Shaping a minibinder against an anti-sigma factor antagonist

The target is an anti-sigma factor antagonist from the Thermomonosporaceae, and the sequence used here may be one domain of it.

Target sequence: MDIALEMAVIDCPRYALAIPRGEIDAHTEPAFRRQLFDVIRARPLIIDLTEVSFFDCTALKAVIAAERRCRDRGSALAVTGLRAGAEQVFRLARAGEIVPLCPTIQEAIWCVVPLSDEEIASWS

The site lies toward its C-terminus, where short helices and loops present tryptophans, aliphatic side chains and acidic groups. The binder is a helical minibinder of 91 residues.

Starting binder: SPEIMRLFEQALRSGGSDALVNKIVQLLKKKSKDKAKKIIKKMKNKFLKALKDEGDSPFRKRRYKKAMKKLRKALSKYFGDIPDDEFFDIN

Predicted starting complex, target first:
Amino acid sequence: MDIALEMAVIDCPRYALAIPRGEIDAHTEPAFRRQLFDVIRARPLIIDLTEVSFFDCTALKAVIAAERRCRDRGSALAVTGLRAGAEQVFRLARAGEIVPLCPTIQEAIWCVVPLSDEEIASWS
Amino acid sequence: SPEIMRLFEQALRSGGSDALVNKIVQLLKKKSKDKAKKIIKKMKNKFLKALKDEGDSPFRKRRYKKAMKKLRKALSKYFGDIPDDEFFDIN
Repeated sequence: MDIALEMAVIDCPRYALAIPRGEIDAHTEPAFRRQLFDVIRARPLIIDLTEVSFFDCTALKAVIAAERRCRDRGSALAVTGLRAGAEQVFRLARAGEIVPLCPTIQEAIWCVVPLSDEEIASWS
Repeated sequence: SPEIMRLFEQALRSGGSDALVNKIVQLLKKKSKDKAKKIIKKMKNKFLKALKDEGDSPFRKRRYKKAMKKLRKALSKYFGDIPDDEFFDIN
């Protein structure tokens, strides 16, 4: 067993939080993509990259594919926990226009989790 | 219209999701020109208030501005001469 990638999933009532740990590259990306796709529901998905030590263009393609799958199911995807390496990959690919890059989990929730009826009423 | 204003608030947070922007435009197209103008003015005022209320969050402010930029573009496409004024200028 030499998989350099693990992923915890926290399934909350209004969103799912995926927390990969380790390296996401051409070797581990197929497992990463599969695991993301397995957790995508009609609820929004937040990916926290804080524990990811290596993130390249292959990893980015998996995230973009997951975003498309969320959108196809009527939900949304946001990313948080960017470290310098992953941030540079997102920036160079201009992927922040496709996938919201949020400074915290709280801002990711704010971005992609639909307002409850109570929250909408307070805005009115 | 309460429905349009609810969708607008969600669109602001989403940074101008294409689905939400398109739905807002379709609902506005069903209104008379005078009613649509009043609703658009209310959206502008709500945007300016929201932008001020989020004074400590550059991230949220950028999302709001992105949403308004997309909405203004979509409205101009369907309503032609939408008031182009400084409340949509976010440079």

Binder helices 1 and 3 meet target L115, I120 and W123, while helix 4 covers the patch around target E107 and W110. The structures and binding outcomes that follow all come from computer prediction, with no measurement behind them. Each mutant is made from the incumbent, the best design so far, and compared with it. Changes are always in the binder.

The first mutant is R13Q+R63Q+K66Y. R13 in helix 1 lies against target W110 and L115, R63 in helix 4 meets target P100 and W110, and K66 grazes target G96 and E97. The combination is predicted to be harmful, and the mutant cannot be placed reliably on the target. Shortening the arginines may uncover W110, but the three effects cannot be separated.

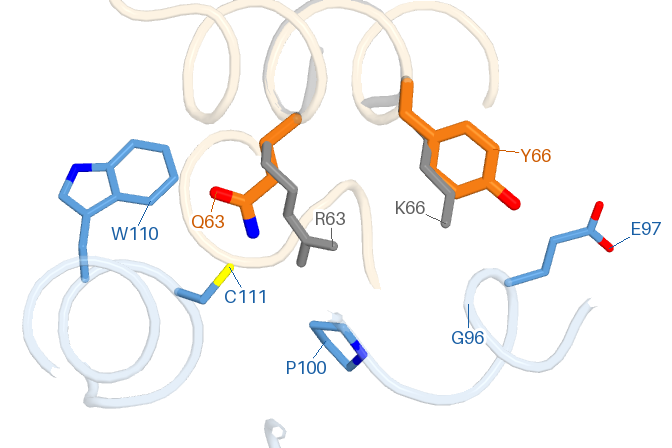
K66Y and R63Q on the incumbent's pose near target E97, P100 and W110, with old side chains gray, new ones orange and target residues blue. Here and below, any dashes link polar atoms that lie close in one sampled model; only those that persist from model to model count as bonds in the text.

K46N alters a helix 3 lysine that rests against target W123 and hydrogen bonds to its backbone. Predicted binding is essentially unchanged. Asparagine keeps the contact without the hydrogen bond, suggesting that lysine's length and charge matter little here. The starting design remains the incumbent.

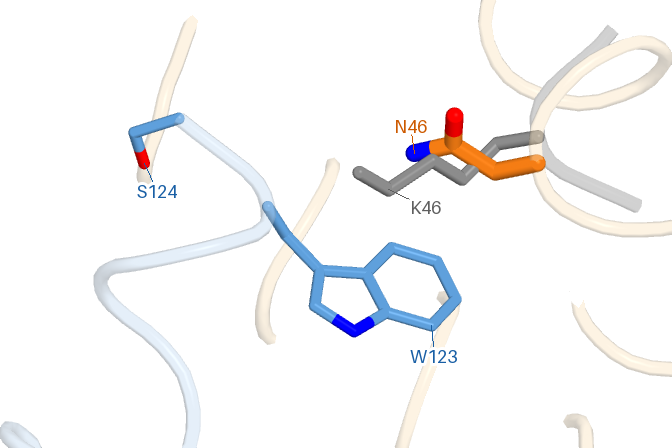
K46N beside target W123 and S124.

S14T adds a methyl group to a helix 1 serine that only brushes target C111. The change is expected to reduce affinity, and no dependable binding arrangement emerges. A branched side chain may sit poorly here, though so faint a contact explains little.

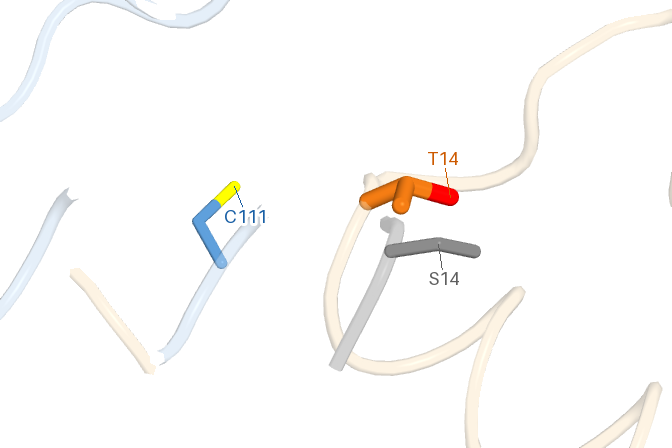
S14T beside target C111.

In P2R+E9M+K46N, the proline near the start of helix 1 has no lasting contact, E9 lies against target L115 and W123, and K46 meets W123 as before. Predicted binding is greatly improved, and this mutant becomes the incumbent.

R2 now reaches target I120 and S124 and hydrogen bonds to the backbone of target D117. M9 lies against target I120 and W123, and N46 bonds to the W123 backbone. Unchanged binder residues join in: R6 gains a salt bridge with target D117 and a hydrogen bond to the backbone of target L115, and K42 bonds to that of target S124. Methionine plausibly suits this hydrophobic surface better than a carboxylate does. K46N was neutral alone, which points toward the helix 1 changes without dividing the credit between them.

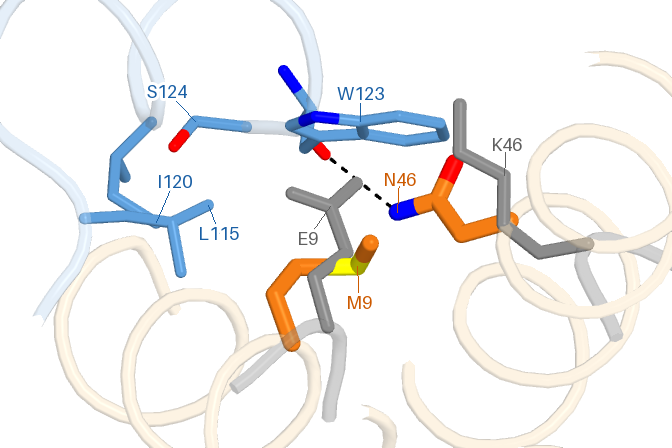
E9M and K46N among target L115, I120, W123 and S124.

R6M+M9E+F59N replaces the arginine bonded to target L115 and D117, the methionine against target I120 and W123, and a helix 4 phenylalanine that touches target C102, P103, E107, W110 and C111. The set is predicted to be very harmful, leaving no trustworthy model of the complex. Both ends of the interface lose nonpolar contact or polar bonds at once, so no single change can be blamed.

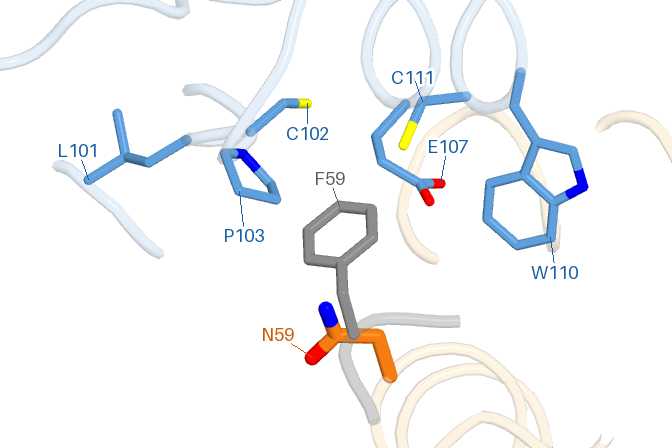
F59N on the incumbent's pose near target C102, P103, E107, W110 and C111.

A19F enlarges a helix 2 alanine that has no consistent contact with the target. Predicted binding is sharply reduced, and the binder's placement becomes uncertain. Interface contacts do not explain this, although the ring might disturb the binder's own fold.

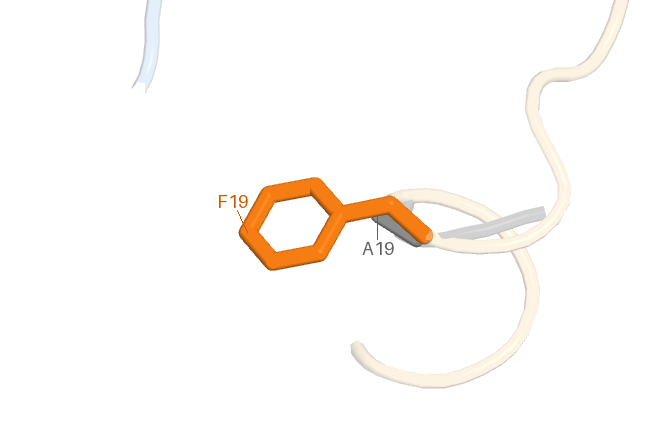
A19F on the incumbent's pose, with no target residue close enough to be drawn.

R60N changes a helix 4 arginine that lies along target E107 and W110 and forms a salt bridge with E107. It is expected to reduce affinity greatly, and no reliable complex is obtained. Arginine offers a hydrocarbon stem as well as a charge, and the short, polar asparagine probably replaces neither.

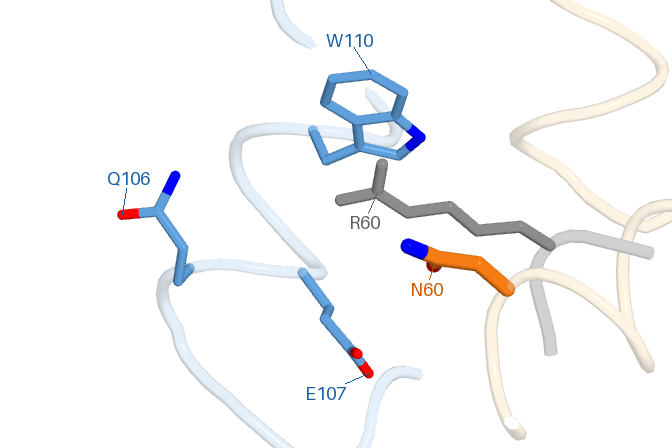
R60N beside target Q106, E107 and W110.

R6W acts on the helix 1 arginine that touches target I120, pairs with target D117 and bonds to the backbone of target L115. The change is predicted to be strongly harmful. Tryptophan still meets I120, and binder Q10 picks up target P114, but the salt bridge and hydrogen bond are gone. Nonpolar bulk appears to be a poor substitute for arginine's polar tip here.

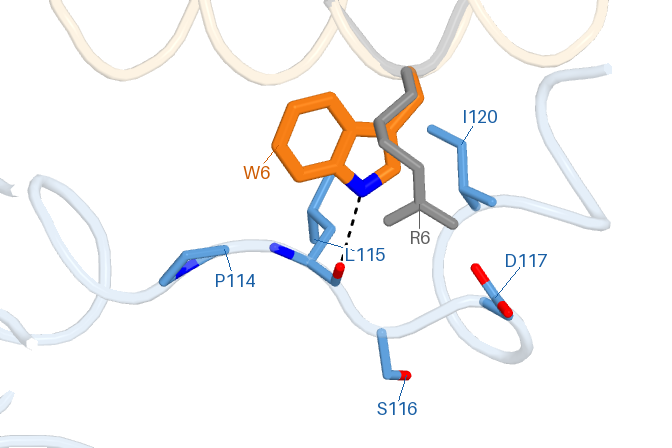
R6W among target L115, D117 and I120.

E54A trims a helix 3 glutamate at the fringe of target W110. Predicted binding is reduced. Alanine makes no sustained contact, and there are effects farther away: binder M9 trades target I120 for L115, and R6 loses its backbone hydrogen bond. The glutamate may help set how the whole binder sits, despite its light contact.

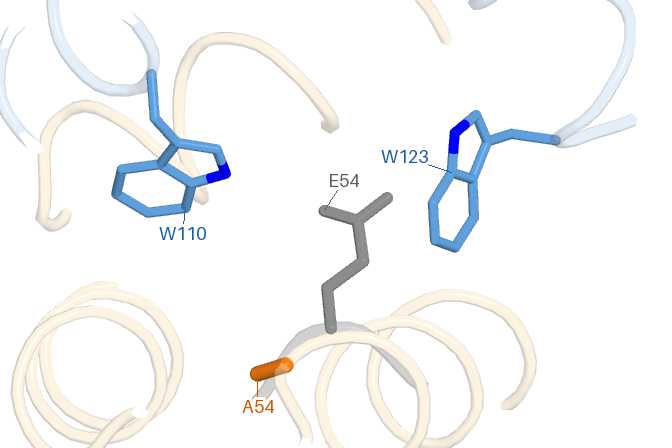
E54A with target W110 and W123.

R2N replaces the arginine that touches target I120 and S124 and bonds to the backbone of target D117. This is predicted to be harmless, with no clear gain, so R2 stays. Asparagine keeps the I120 contact and hydrogen bonds to S124 instead. The position apparently needs neither a positive charge nor that particular bond to D117.

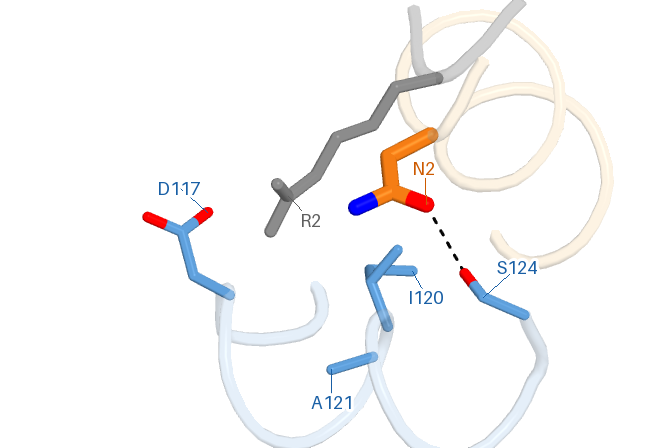
R2N near target D117, I120 and S124.

N46Y+E54W+Y64W involves the asparagine bonded to the backbone of target W123, the glutamate at the edge of target W110, and a helix 4 tyrosine resting against W110. Together the changes are expected to reduce affinity severely. Y46 touches and hydrogen bonds to W123, and W54 meets W110, but W64 has no stable contact. Binder R2 and R6 lose their backbone hydrogen bonds, and M9 moves from target I120 to L115. The larger rings may collectively push the binder out of register.

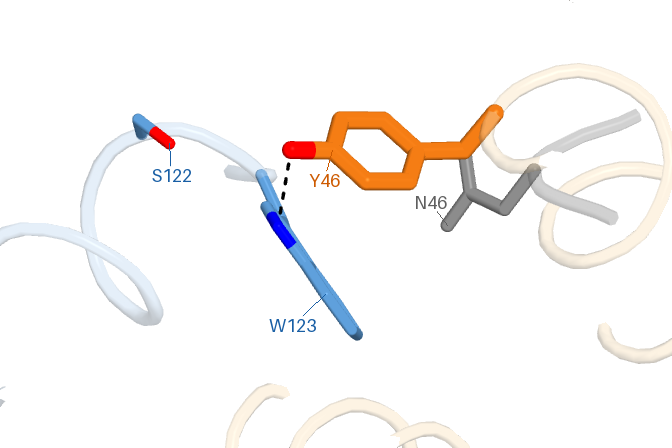
N46Y near target S122 and W123, with the old binder laid onto the new pose.

The next mutant is R2K+R13Y+F59L. R2 contacts target D117, I120 and S124, R13 covers target W110 and L115, and F59 fills the patch between target C102 and C111. Predicted binding is much reduced, with no credible docking arrangement. Since position 2 tolerates asparagine, suspicion falls more on the other two changes, though neither is isolated.

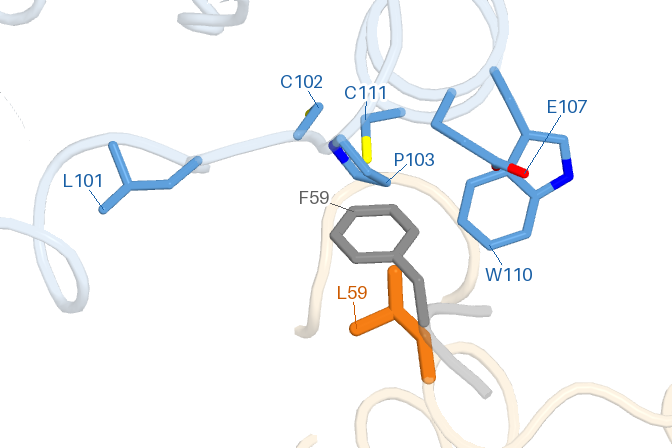
F59L on the incumbent's pose near target C102, P103, E107, W110 and C111.

R2Y+K49A+F59L alters the same R2 and F59, along with a helix 3 lysine that leans on target W123. This combination is predicted to be highly harmful, and the complex is again poorly defined. Leucine may cover less of the patch than phenylalanine, but losing the lysine's stem or adding a ring at position 2 could also contribute.

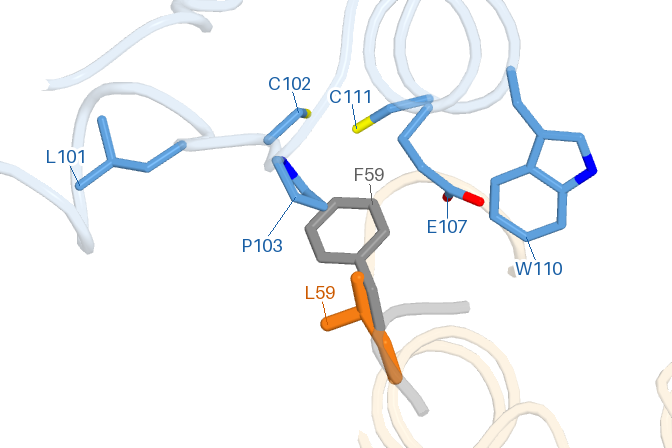
F59L among target L101, C102, P103, E107, W110 and C111.

In K42Q+A50E+F59I, the original lysine touches target S124 and bonds to its backbone, the alanine lies against target W123, and F59 occupies its usual patch. Predicted binding is heavily reduced, and the model settles on no convincing placement. Glutamate puts charge beside a tryptophan ring, while isoleucine lacks phenylalanine's flat face. Either could be costly, as could the loss of lysine near the target's C-terminus.

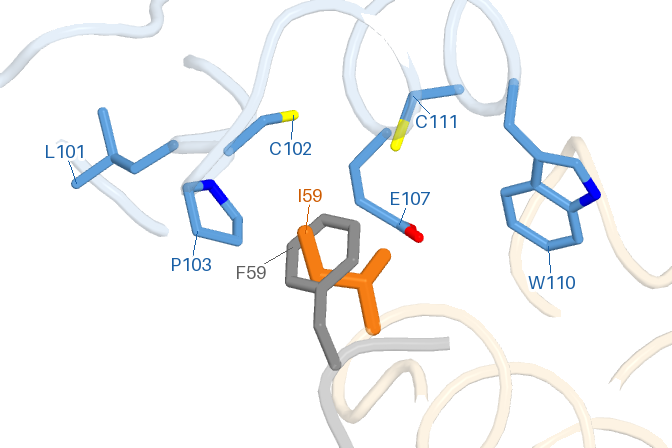
F59I among target C102, P103, E107, W110 and C111.

R13N shortens the arginine spanning target W110 and L115. On its own it is expected to reduce affinity drastically, and the bound arrangement becomes unreliable. Arginine can lay its stem against leucine and its flat, charged end against an aromatic ring, whereas asparagine is probably too short to do both. This fits the earlier losses with glutamine and tyrosine here, although those came with other changes.

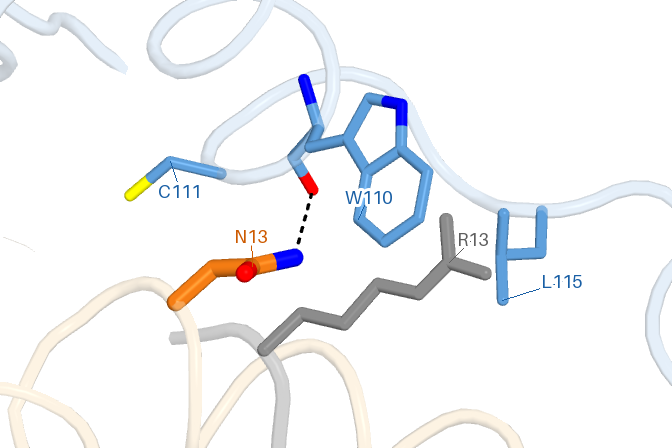
R13N beside target W110, C111 and L115.

A50V enlarges the helix 3 alanine that sits against target W123. It is predicted to be harmful. Valine maintains the contact and binder M9 additionally reaches target L115, so no lost interaction accounts for the result. Space may be tight, or the branched residue may suit the helix less well.

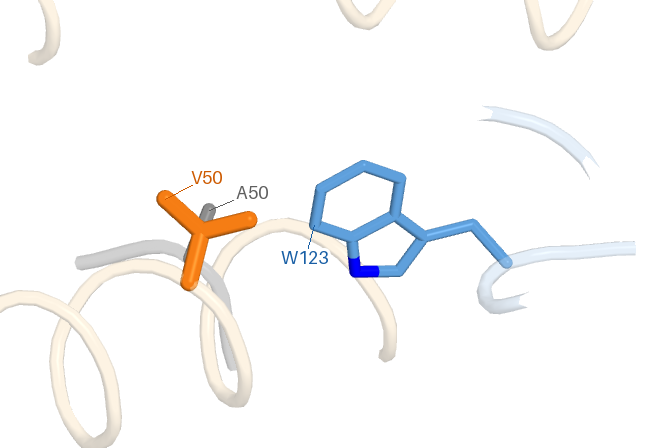
A50V against target W123.

Q10I+K49E+R63N replaces a helix 1 glutamine bonded to the backbone of target L115, the lysine on target W123, and the arginine touching target P100, W110 and C111. Predicted binding is greatly reduced, and no well-supported complex results. Isoleucine's side chain cannot hydrogen bond, glutamate reverses a charge near the target's acidic tail, and asparagine has less reach. Their individual shares are unknown.

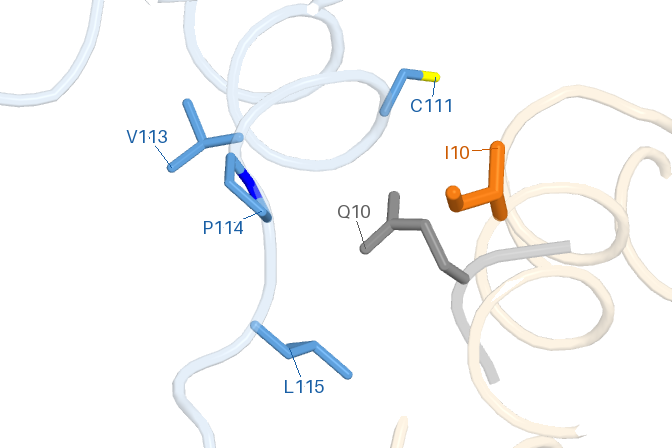
Q10I near target C111, V113, P114 and L115.

Y64L exchanges the helix 4 tyrosine against target W110 for a smaller, aliphatic residue. The change is expected to enhance affinity, and this mutant becomes the incumbent. Leucine keeps the contact, binder E54 now settles against W110, and F59 gives up W110 while retaining its other partners. A compact side chain may let its neighbours fit better around the ring, consistent with the bulkier W64 losing contact earlier.

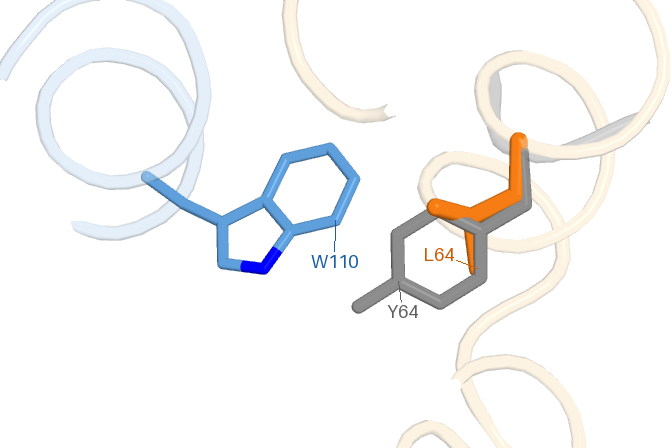
Y64L against target W110.

R60I revisits the arginine that lies along target E107 and W110 and forms a salt bridge with E107. Predicted binding is about the same, and the incumbent stands. Isoleucine retains both contacts without the salt bridge. Binder S57 gains a hydrogen bond to E107 and M5 reaches target W123, while R2 loses target S124. Set beside R60N, made in the previous incumbent, this suggests that nonpolar coverage matters more here than charge.

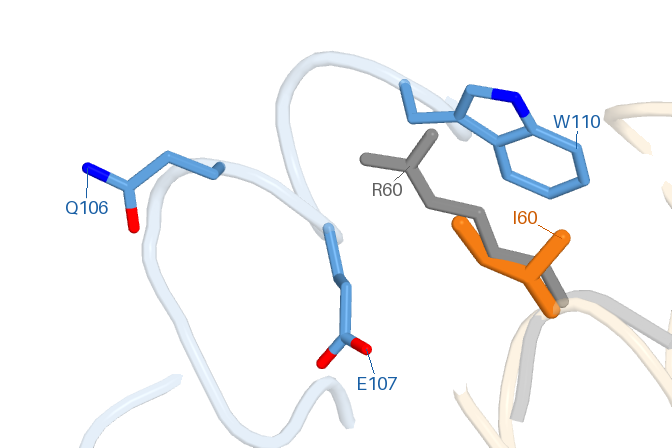
R60I beside target Q106, E107 and W110.

The best design overall is therefore the starting binder with P2R+E9M+K46N+Y64L. Its interface is modelled with confidence, and its predicted binding is greatly improved over the start.

Final binder: SREIMRLFMQALRSGGSDALVNKIVQLLKKKSKDKAKKIIKKMKNNFLKALKDEGDSPFRKRRLKKAMKKLRKALSKYFGDIPDDEFFDIN

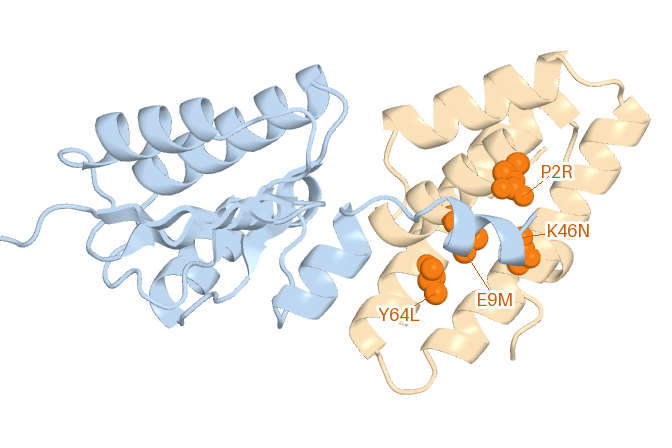
The final complex, with the target pale blue, the binder pale orange and the side chains that differ from the start as orange spheres.

The predictions favor a binder that covers both target tryptophans and secures the nearby backbone with polar bonds. Around target W110, they favor a long arginine at binder position 13, leucine over tyrosine at 64, and enough hydrocarbon at 60, from either arginine or isoleucine. Glutamate is preferred to alanine at 54 and hydrogen bonds to W110 in the final model. F59 and R63 are worth keeping, since predicted binding falls in every mutant that replaces them, though neither is tested alone.

Along the target's tail, the predictions favor arginine at binder position 6, bonded to target L115 and D117, and a small alanine at 50 against target W123. Methionine at 9 probably supplies useful nonpolar contact with target I120 and W123, while Q10, K42 and N46 bond to the target's backbone. Position 2 accepts arginine or asparagine, and 46 lysine or asparagine. The changes to avoid, on these predictions, are short polar residues at 13 and 60, tryptophan at 6, and added bulk at 14, 19 or 50, even where the original residue makes little or no contact with the target.